# Designing a minibinder against an actinomycete NUDIX protein

The target is a NUDIX domain-containing protein from Actinomycetes.

Target sequence: MRLRQAVRALILDPDDRVLLVHFDLRPRGEEEFWACPGGGLEPGEDAYAALRRELAEEVGLADPDIGPALWSKVDVWSFGDWDGQVDTCHLVRTPAFEPHPDLSRDELAAEFVTGMRWWTPTELAASDVMTSPRSLHDQLRRLLTDGVPTGPVELHGH

Starting binder sequence: SEEEEEEKELEKEEKIIYKILDKIMFLSDDDDDDDGDEIVKSLFRFLQKAYDKFKEKKREFEERQ

The predicted pose of the binder on its target:
């Protein structure tokens, strides 16, 4: 079984706002959702190199302080040469900043990325928006209440 | 050259397809394949079609080499 490796960041400012990226496939008849920034590892990258690259590309966060893994998820499917994917989400605490992605507007549009926004925990809990992960508001609440887990929490693996 | 530029565009298209895949993977409850999440299934089918078209373009490019 060949599993693709991907990494995400839960980016928190000092007021516990989370930075999410808006992904909008409605022009293709699909759905919209807000996602933690990140993506798959490229050949030769470790998780930290991949996160540094993805965060600069997607939100313009240079030199992130990459913290512990908070959550992981294993998905089994068939796509290209892969049989599934392992996603790991890391805590990234940062001062507040205005997102300024390294990718151009056209490059973001090609990936159906249409915006970035800081969300408070209260906004996330009250909103009907779809997030990636789906359980983001609950996981954020648990993190803020209980602190960093001793090992990554497995999100509905089996 | 034109071949080099076409090859770069194919590589970029593949990267974009996988970047979209990466954004949808955290959406699913990873339960049975017969789950109730039709949104994720539809997104995955959309992306599979895009990948199949990419494979066809790549095969045609390689046949011209």
């Amino acid at each position: 079984m060949r599993l693709r490796q991907a990494v995400r960041a839960l980016i928190l400012d000092p007021d516990d706002r989370v930075l999410l990226v808006h992904f909008d496939l409605r022009p293709r008849g699909e759905e919209e959702f807000w996602a933690c920034p990140g993506g798959g590892l490229e050949p030769g990258e470790d998780a930290y190199a991949a996160l540094r690259r993805e965060l600069a590309e997607e939100v313009g966060l240079a030199d992130p302080d990459i913290g512990p893994a908070l959550w992981s998820k294993v998905d089994v499917w068939s796509f290209g040469d892969w049989d599934g994917q392992v996603d790991t989400c890391h805590l990234v605490r940062t001062p507040a900043f205005e997102p300024h992605p390294d990718l151009s507007r056209d490059e973001l549009a090609a990936e159906f990325v249409t915006g970035m926004r800081w969300w408070t925990p209260t906004e996330l809990a009250a909103s009907d928006v779809m997030t990636s992960p789906r359980s983001l508001h609950d996981q954020l609440r648990r993190l803020l209440t209980d602190g960093v887990p001793t090992g990554p929490v497995e999100l509905h693996g089996h | 050259s034109e071949e080099e530029e076409e090859e770069k565009e194919l590589e970029k298209e593949e990267k974009i397809i996988y970047k979209i895949l990466d954004k949808i993977m955290f959406l699913s409850d990873d339960d049975d394949d017969d789950d109730g999440d039709e949104i994720v299934k539809s997104l995955f089918r959309f992306l599979q079609k895009a990948y199949d078209k990419f494979k066809e373009k790549k095969r045609e490019f390689e046949e011209r080499q």

All structures and binding effects here are computational predictions, with no experimental measurements behind them.

## The end of the first helix and its surroundings

Binder Leu27 lies against the target's Phe33, Met130 and Ser132, and binder Leu43 against its Glu30. How does a variant with asparagine in place of Leu27 and lysine in place of Leu43 compare with the starting design, the first incumbent?

Result: The pair is computed to be unfavorable. Asn27 adds hydrogen bonds to the target's Glu31 and Arg134, while Lys43 only grazes Glu30. Losing hydrophobic surface may be the cost, though neither change is isolated.

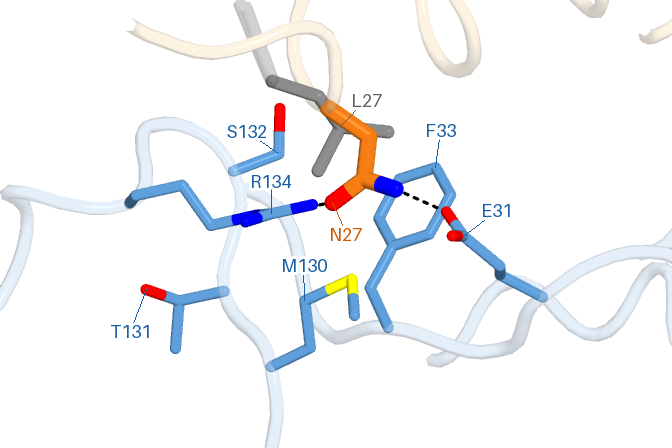
Asparagine (orange) in place of Leu27 (gray), with target Glu31, Phe33, Met130 and Arg134 in blue. Dashes in these pictures mark polar contacts in a single prediction; the discussion ignores those that don't recur across predictions.

Binder Leu21 rests on the target's Trp77 and Phe79. What follows from glycine in place of Leu21, together with methionine in place of Leu27?

Result: Predicted affinity is about the same, so the incumbent stays. Gly21 has no lasting contact, whereas Met27 keeps leucine's partners and reaches target Arg134. A loss and a gain may cancel.

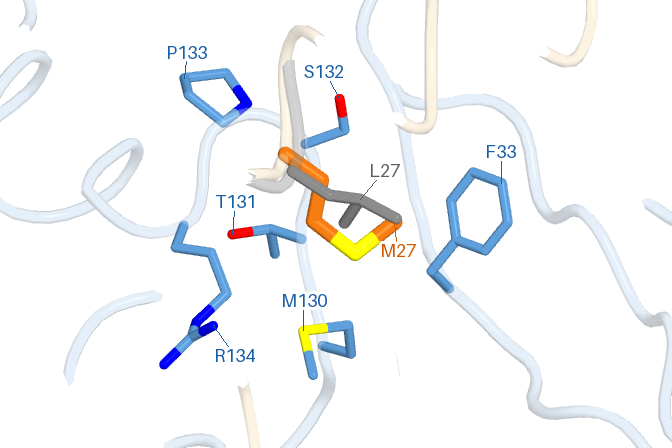
Methionine in place of Leu27, beside target Phe33, Met130, Ser132 and Arg134.

Binder Phe26 touches the target's Arg8, Lys73, Asp87, Cys89, Ser132, Pro133 and Leu155. What does lysine in place of Phe26 do?

Result: The modelled interaction gets weaker. Lys26 retains only Asp87 and Ser132, and its positive charge probably sits poorly near Arg8 and Lys73.

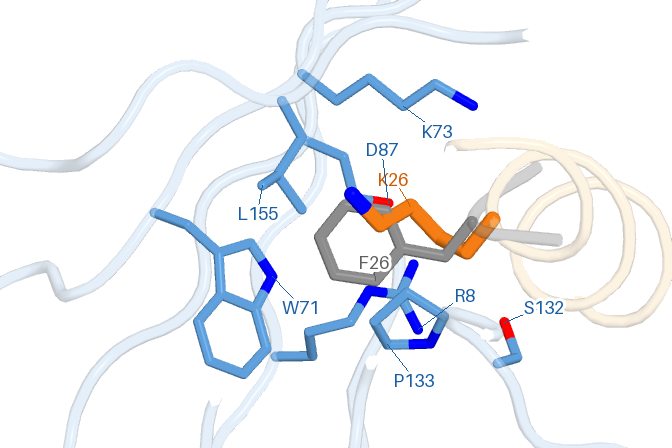
Lysine in place of Phe26, among target Arg8, Lys73, Asp87 and Ser132.

Binder Lys23 lies against the target's Phe23 and Phe33 and forms a salt bridge with Glu58; binder Asp37 has no regular partner. How does glutamate in place of both Lys23 and Asp37 fare?

Result: This variant is expected to reduce affinity. Glu23 pairs with target Arg8 instead, Glu37 just brushes His158, and binder Lys19 trades target Glu57 and Glu111 for Glu58. An added acid may disturb this charged network, but the changes are not separated.

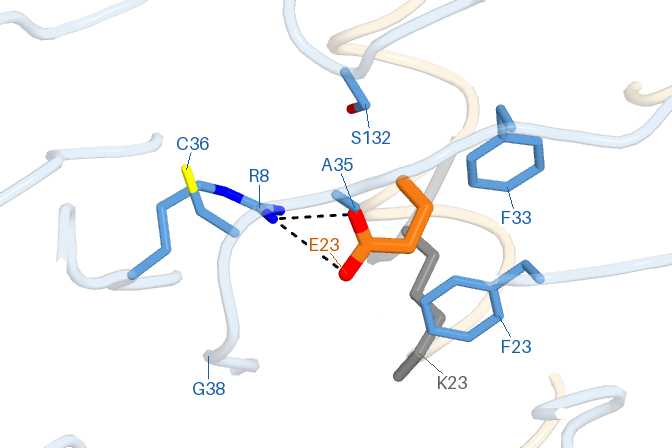
Glutamate in place of Lys23, near target Arg8, Phe23 and Phe33.

In the binder's second helix, Ile39 meets the target's Glu31 and Met130. What happens with valine in place of Ile39?

Result: The change is computed to be neutral and is not kept. Valine reaches the same partners, suggesting that isoleucine's extra carbon matters little.

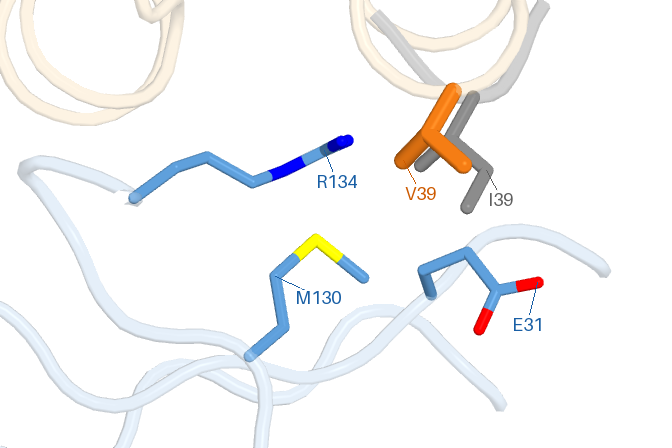
Valine in place of Ile39, beside target Glu31 and Met130.

Binder Phe26 fills the space bordered by the target's Arg8, Lys73 and Pro133. What is the effect of glycine in place of Phe26?

Result: The modelled interaction gets stronger, and this variant becomes the incumbent. The ring's contacts vanish, but Gly26 forms a backbone-to-backbone hydrogen bond with target Arg134. Binder Lys12 and Lys19 also gain salt bridges to target Glu107 and Glu58, respectively. Having no side chain may let the helix settle in a way that neither phenylalanine nor lysine allows.

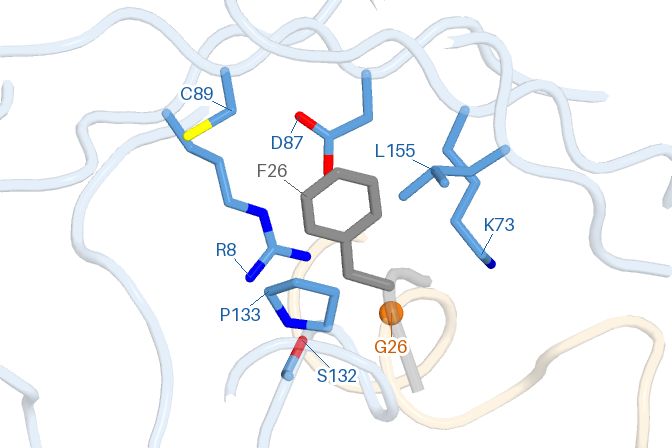
Glycine in place of Phe26, with target Arg8, Lys73, Asp87 and Pro133.

In the new incumbent, binder Lys23 touches the target's Phe23, Phe33, Ala35 and Pro37, hydrogen-bonds to the Gly38 backbone and pairs with Glu58. How does alanine in place of Lys23 compare?

Result: Expected affinity hardly moves, and lysine stays. Ala23 keeps both phenylalanines and a backbone hydrogen bond to target Ser132, so the charged tip appears dispensable.

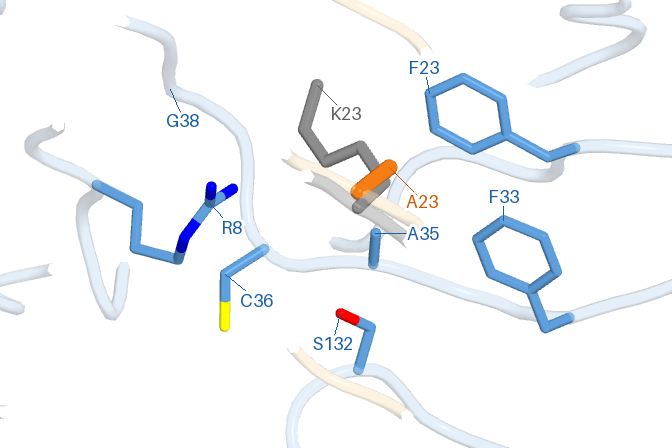
Alanine in place of Lys23, near target Phe23, Phe33 and Ser132.

Binder Met25 lies on the target's Trp77 and Gln85, with a backbone hydrogen bond to Lys73. What does glutamine in place of Met25 do?

Result: The modelled interaction is about as strong, leaving the incumbent in place. Gln25 exchanges Trp77 for Asp75 and keeps the rest, suggesting room for a polar side chain of similar length.

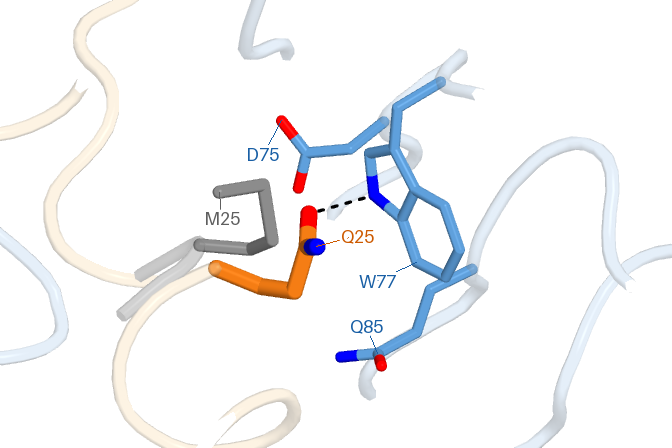
Glutamine in place of Met25, beside target Asp75, Trp77 and Gln85.

## Around the target's Glu111 and Phe112

Binder Ile16 touches the target's Ala110 and Glu111, and binder Phe46 its Leu25, Arg28, Glu30 and Phe112. What comes of leucine in place of Ile16 with proline in place of Phe46?

Result: The variant is computed to be strongly unfavorable. Leu16 keeps its partners, but Pro46 makes no stable contact, and binder Ser42 loses its hydrogen bond to target Glu30. Proline is the likelier cause, since it removes an aromatic ring and tends to disrupt helices, although it is not tested alone.

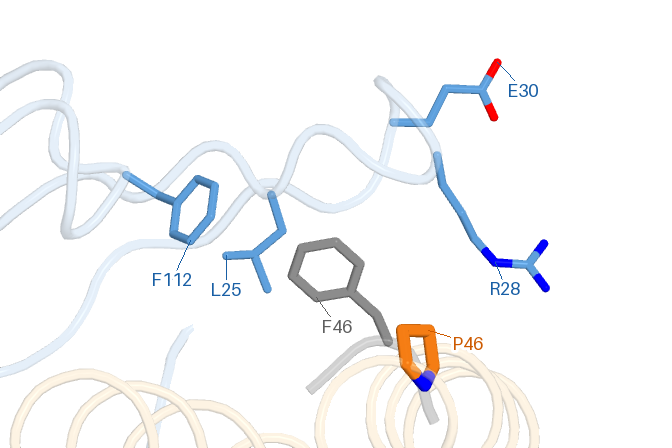
Proline in place of Phe46, facing target Leu25, Arg28, Glu30 and Phe112.

Binder Lys15 forms a salt bridge with the target's Glu42, and binder Ile20 sits against its Glu111 and Phe112. What about methionine in place of Lys15 and glutamine in place of Ile20?

Result: Together they are expected to reduce affinity sharply. Met15 scarcely reaches Glu42, while Gln20 keeps its neighbors and hydrogen-bonds to the target's Ala110 backbone. Binder Gly26 also loses its bond to target Arg134. The missing salt bridge, a polar amide against Phe112, or both could be responsible.

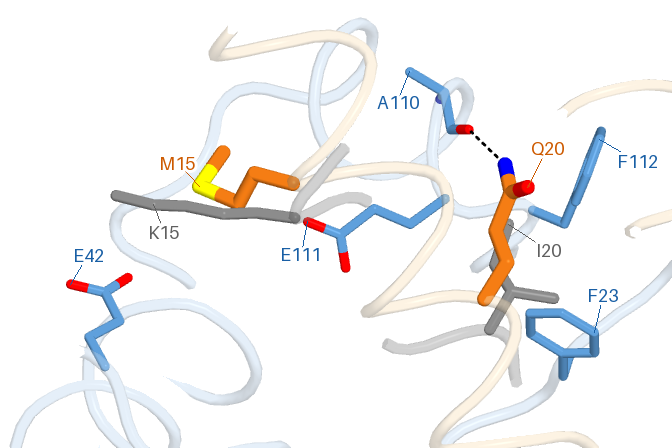
Glutamine in place of Ile20 and methionine in place of Lys15, with target Glu42, Ala110, Glu111 and Phe112.

## The binder's loop and second helix

Asp29, in the binder's loop, rests against the target's Arg134. What does glutamate in place of Asp29 bring?

Result: The change is computed to be neutral and is set aside. The longer acid has the same charge and the same partner, which probably explains the tie.

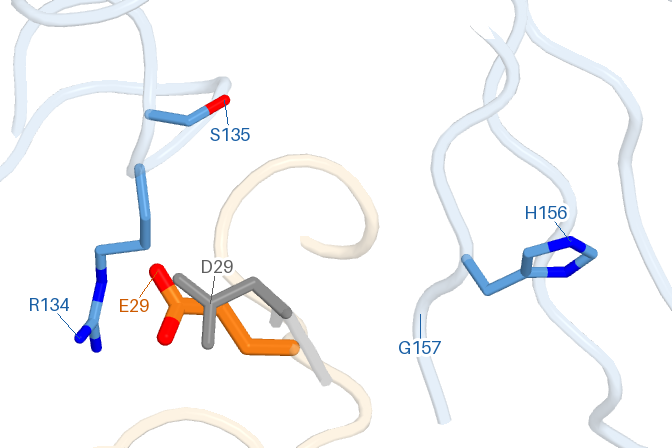
Glutamate in place of Asp29, beside target Arg134.

Binder Asp32 makes a salt bridge with that same arginine. How does serine in place of Asp32 fare?

Result: Predicted affinity stays level, and the incumbent stands. Ser32 has no persistent target contact, so the bridge seems to add little, as is common for charge pairs on flexible loops.

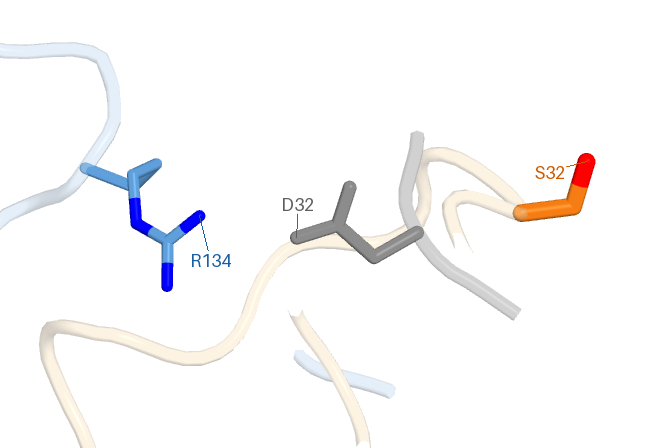
Serine in place of Asp32, near target Arg134.

Binder Ile39 still touches the target's Glu31 and Met130. What does valine in place of Ile39 do with Gly26 now present?

Result: The modelled interaction is again essentially unchanged, so isoleucine stays. Val39 preserves both contacts, though binder Leu27 loses touch with Met130. Either branched side chain appears adequate.

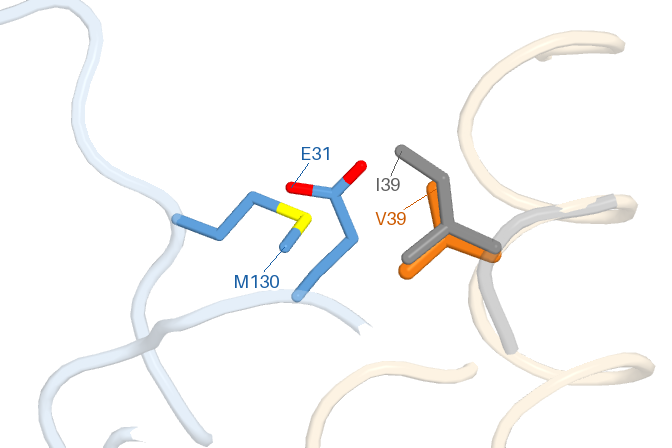
Valine in place of Ile39, with target Glu31 and Met130.

Binder Leu43 touches the target's Leu25 and Glu30, with a backbone hydrogen bond to the latter. What follows from phenylalanine in place of Leu43?

Result: This is computed to be neither favorable nor unfavorable, and is not adopted. The ring additionally reaches target Glu31 and Phe33, but binder Lys23 and Leu27 lose target Ala35 and Met130, respectively, perhaps offsetting the gain.

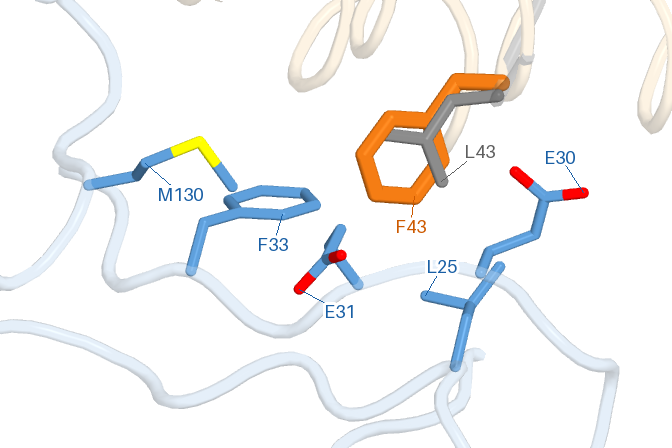
Phenylalanine in place of Leu43, among target Leu25, Glu30, Glu31 and Phe33.

## The target's glutamate cluster and neighboring strands

Binder Lys19 forms salt bridges with the target's Glu54, Glu58 and Glu111. What is the effect of glutamine in place of Lys19?

Result: The change is expected to reduce affinity. Gln19 manages only a hydrogen bond to Glu54, and binder Lys12 and Ile16 slip from their former partners. A neutral amide presumably cannot balance so much negative charge.

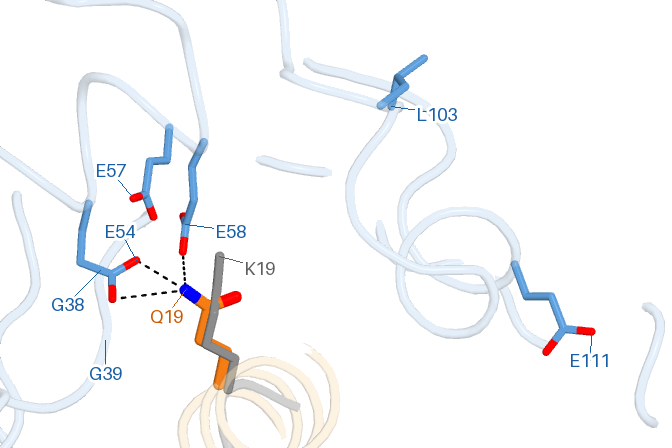
Glutamine in place of Lys19, facing target Glu54, Glu58 and Glu111.

Against the same glutamates, how does arginine in place of binder Lys19 compare?

Result: Modelled binding holds steady, and lysine is retained. Arg19 keeps the salt bridges and adds target Glu57, but also approaches the like-charged Arg53. Taken with the glutamine variant, this suggests that positive charge is what counts.

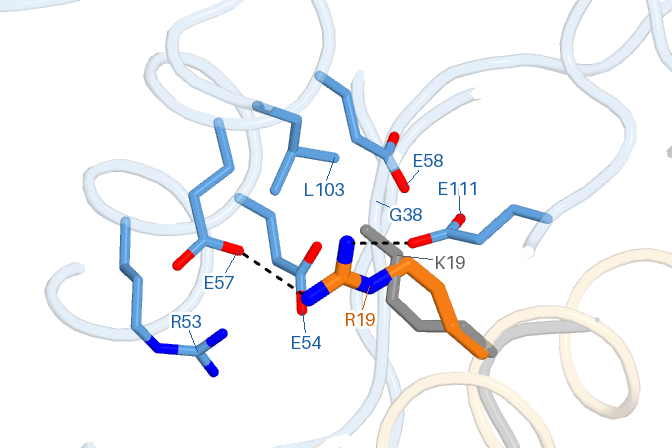
Arginine in place of Lys19, with target Arg53, Glu54, Glu57, Glu58 and Glu111.

Binder Ile16 lies on the target's Ala110 and Glu111. Binder Asp22 pairs with the target's Arg4, hydrogen-bonds to the Gly40 backbone and has a backbone bond to Arg8. What happens with threonine in place of Ile16 and glutamine in place of Asp22?

Result: The pair is expected to enhance affinity, and both changes enter the incumbent. Thr16 keeps isoleucine's partners. Gln22 gives up Arg4 and Gly40 but nestles against target Ala6, Gly39, Gln85 and Asp87, hydrogen-bonding to Asp87 and the backbones of Val7 and Gly39. An amide can both donate and accept hydrogen bonds, which may suit this pocket, though Thr16 could share the credit.

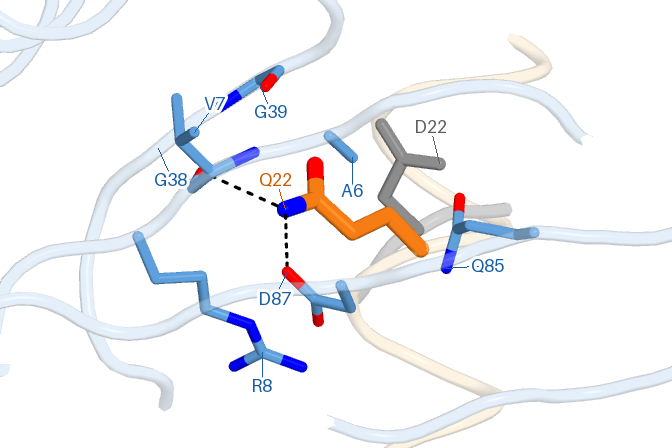
Glutamine in place of Asp22, among target Ala6, Val7, Gly39, Gln85 and Asp87.

## Along the target's Phe33, Met130 and Arg134

In this incumbent, binder Asp29 touches target Arg134, and binder Ile39 touches target Glu31 and Met130. What does glutamate in place of Asp29 do alongside valine in place of Ile39?

Result: The combination is computed to be neutral and is not carried forward. Val39 keeps its partners, while Glu29 reaches target Leu155 and hydrogen-bonds to Ser135 and the Arg134 backbone. The contacts do not explain why these additions bring no gain.

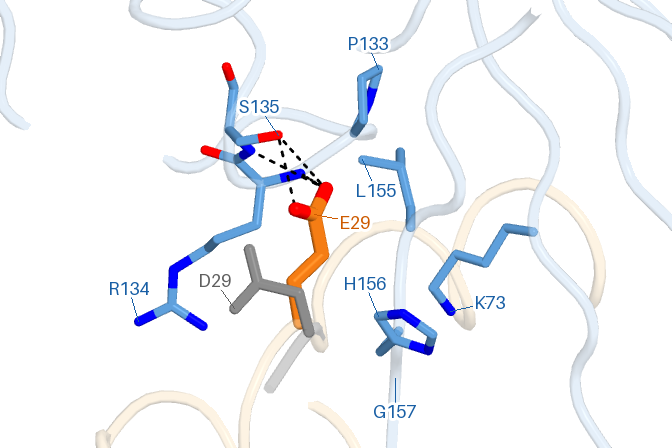
Glutamate in place of Asp29, near target Arg134, Ser135 and Leu155.

Binder Lys23 still spans the target's Phe23, Phe33, Gly38 and Glu58, and binder Ile39 meets its Glu31 and Met130. How does histidine in place of Lys23 fare with asparagine in place of Ile39?

Result: The modelled interaction is about equal, so the incumbent remains. His23 keeps the phenylalanines and the backbone bond to target Ser132 but loses Gly38 and Glu58; Asn39 touches only Glu31. As with alanine, position 23 seems to manage without its salt bridge.

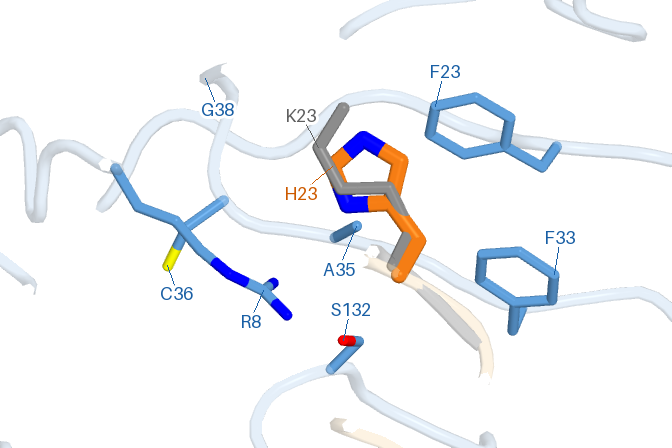
Histidine in place of Lys23, beside target Phe23, Phe33, Ala35 and Ser132.

## The whole interface

The best design has threonine in place of Ile16, glutamine in place of Asp22 and glycine in place of Phe26. Its modelled interaction is much stronger than that of the starting design, and its interface is predicted with confidence.

Final binder sequence: SEEEEEEKELEKEEKTIYKILQKIMGLSDDDDDDDGDEIVKSLFRFLQKAYDKFKEKKREFEERQ

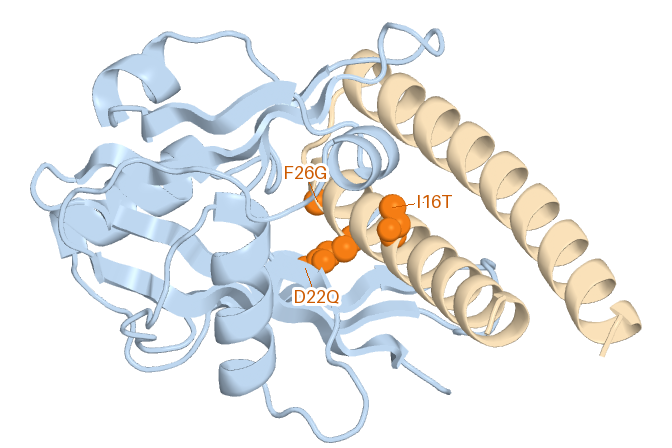
The final complex, with the target pale blue, the binder pale orange and the changed side chains as orange spheres.

The predictions favor a binder whose first helix carries a positive charge at position 19, either lysine or arginine, facing the target's Glu54, Glu58 and Glu111. At position 26 they favor glycine, whose backbone bonds to target Arg134, over phenylalanine or lysine. Glutamine at 22, tested only together with threonine at 16, supplies hydrogen bonds in the pocket by target Val7, Gly39 and Asp87.

On evidence from paired changes, the predictions also favor keeping binder Lys15 opposite target Glu42, hydrophobic Ile20 and Phe46 against target Phe112, and nonpolar side chains at binder positions 27 and 43. Binder Ile17, Tyr18, Phe44, Leu47 and Tyr51 cover target Phe79, but their importance is untested. Positions 23, 25, 29, 32 and 39 accept some variation, and extra contacts alone do not guarantee stronger predicted binding.

The clearest things to avoid are lysine at binder position 26 and loss of the charge at 19. Proline at 46, glutamine at 20 and glutamate at 23 are also suspect, each appearing only in a paired variant computed to be unfavorable.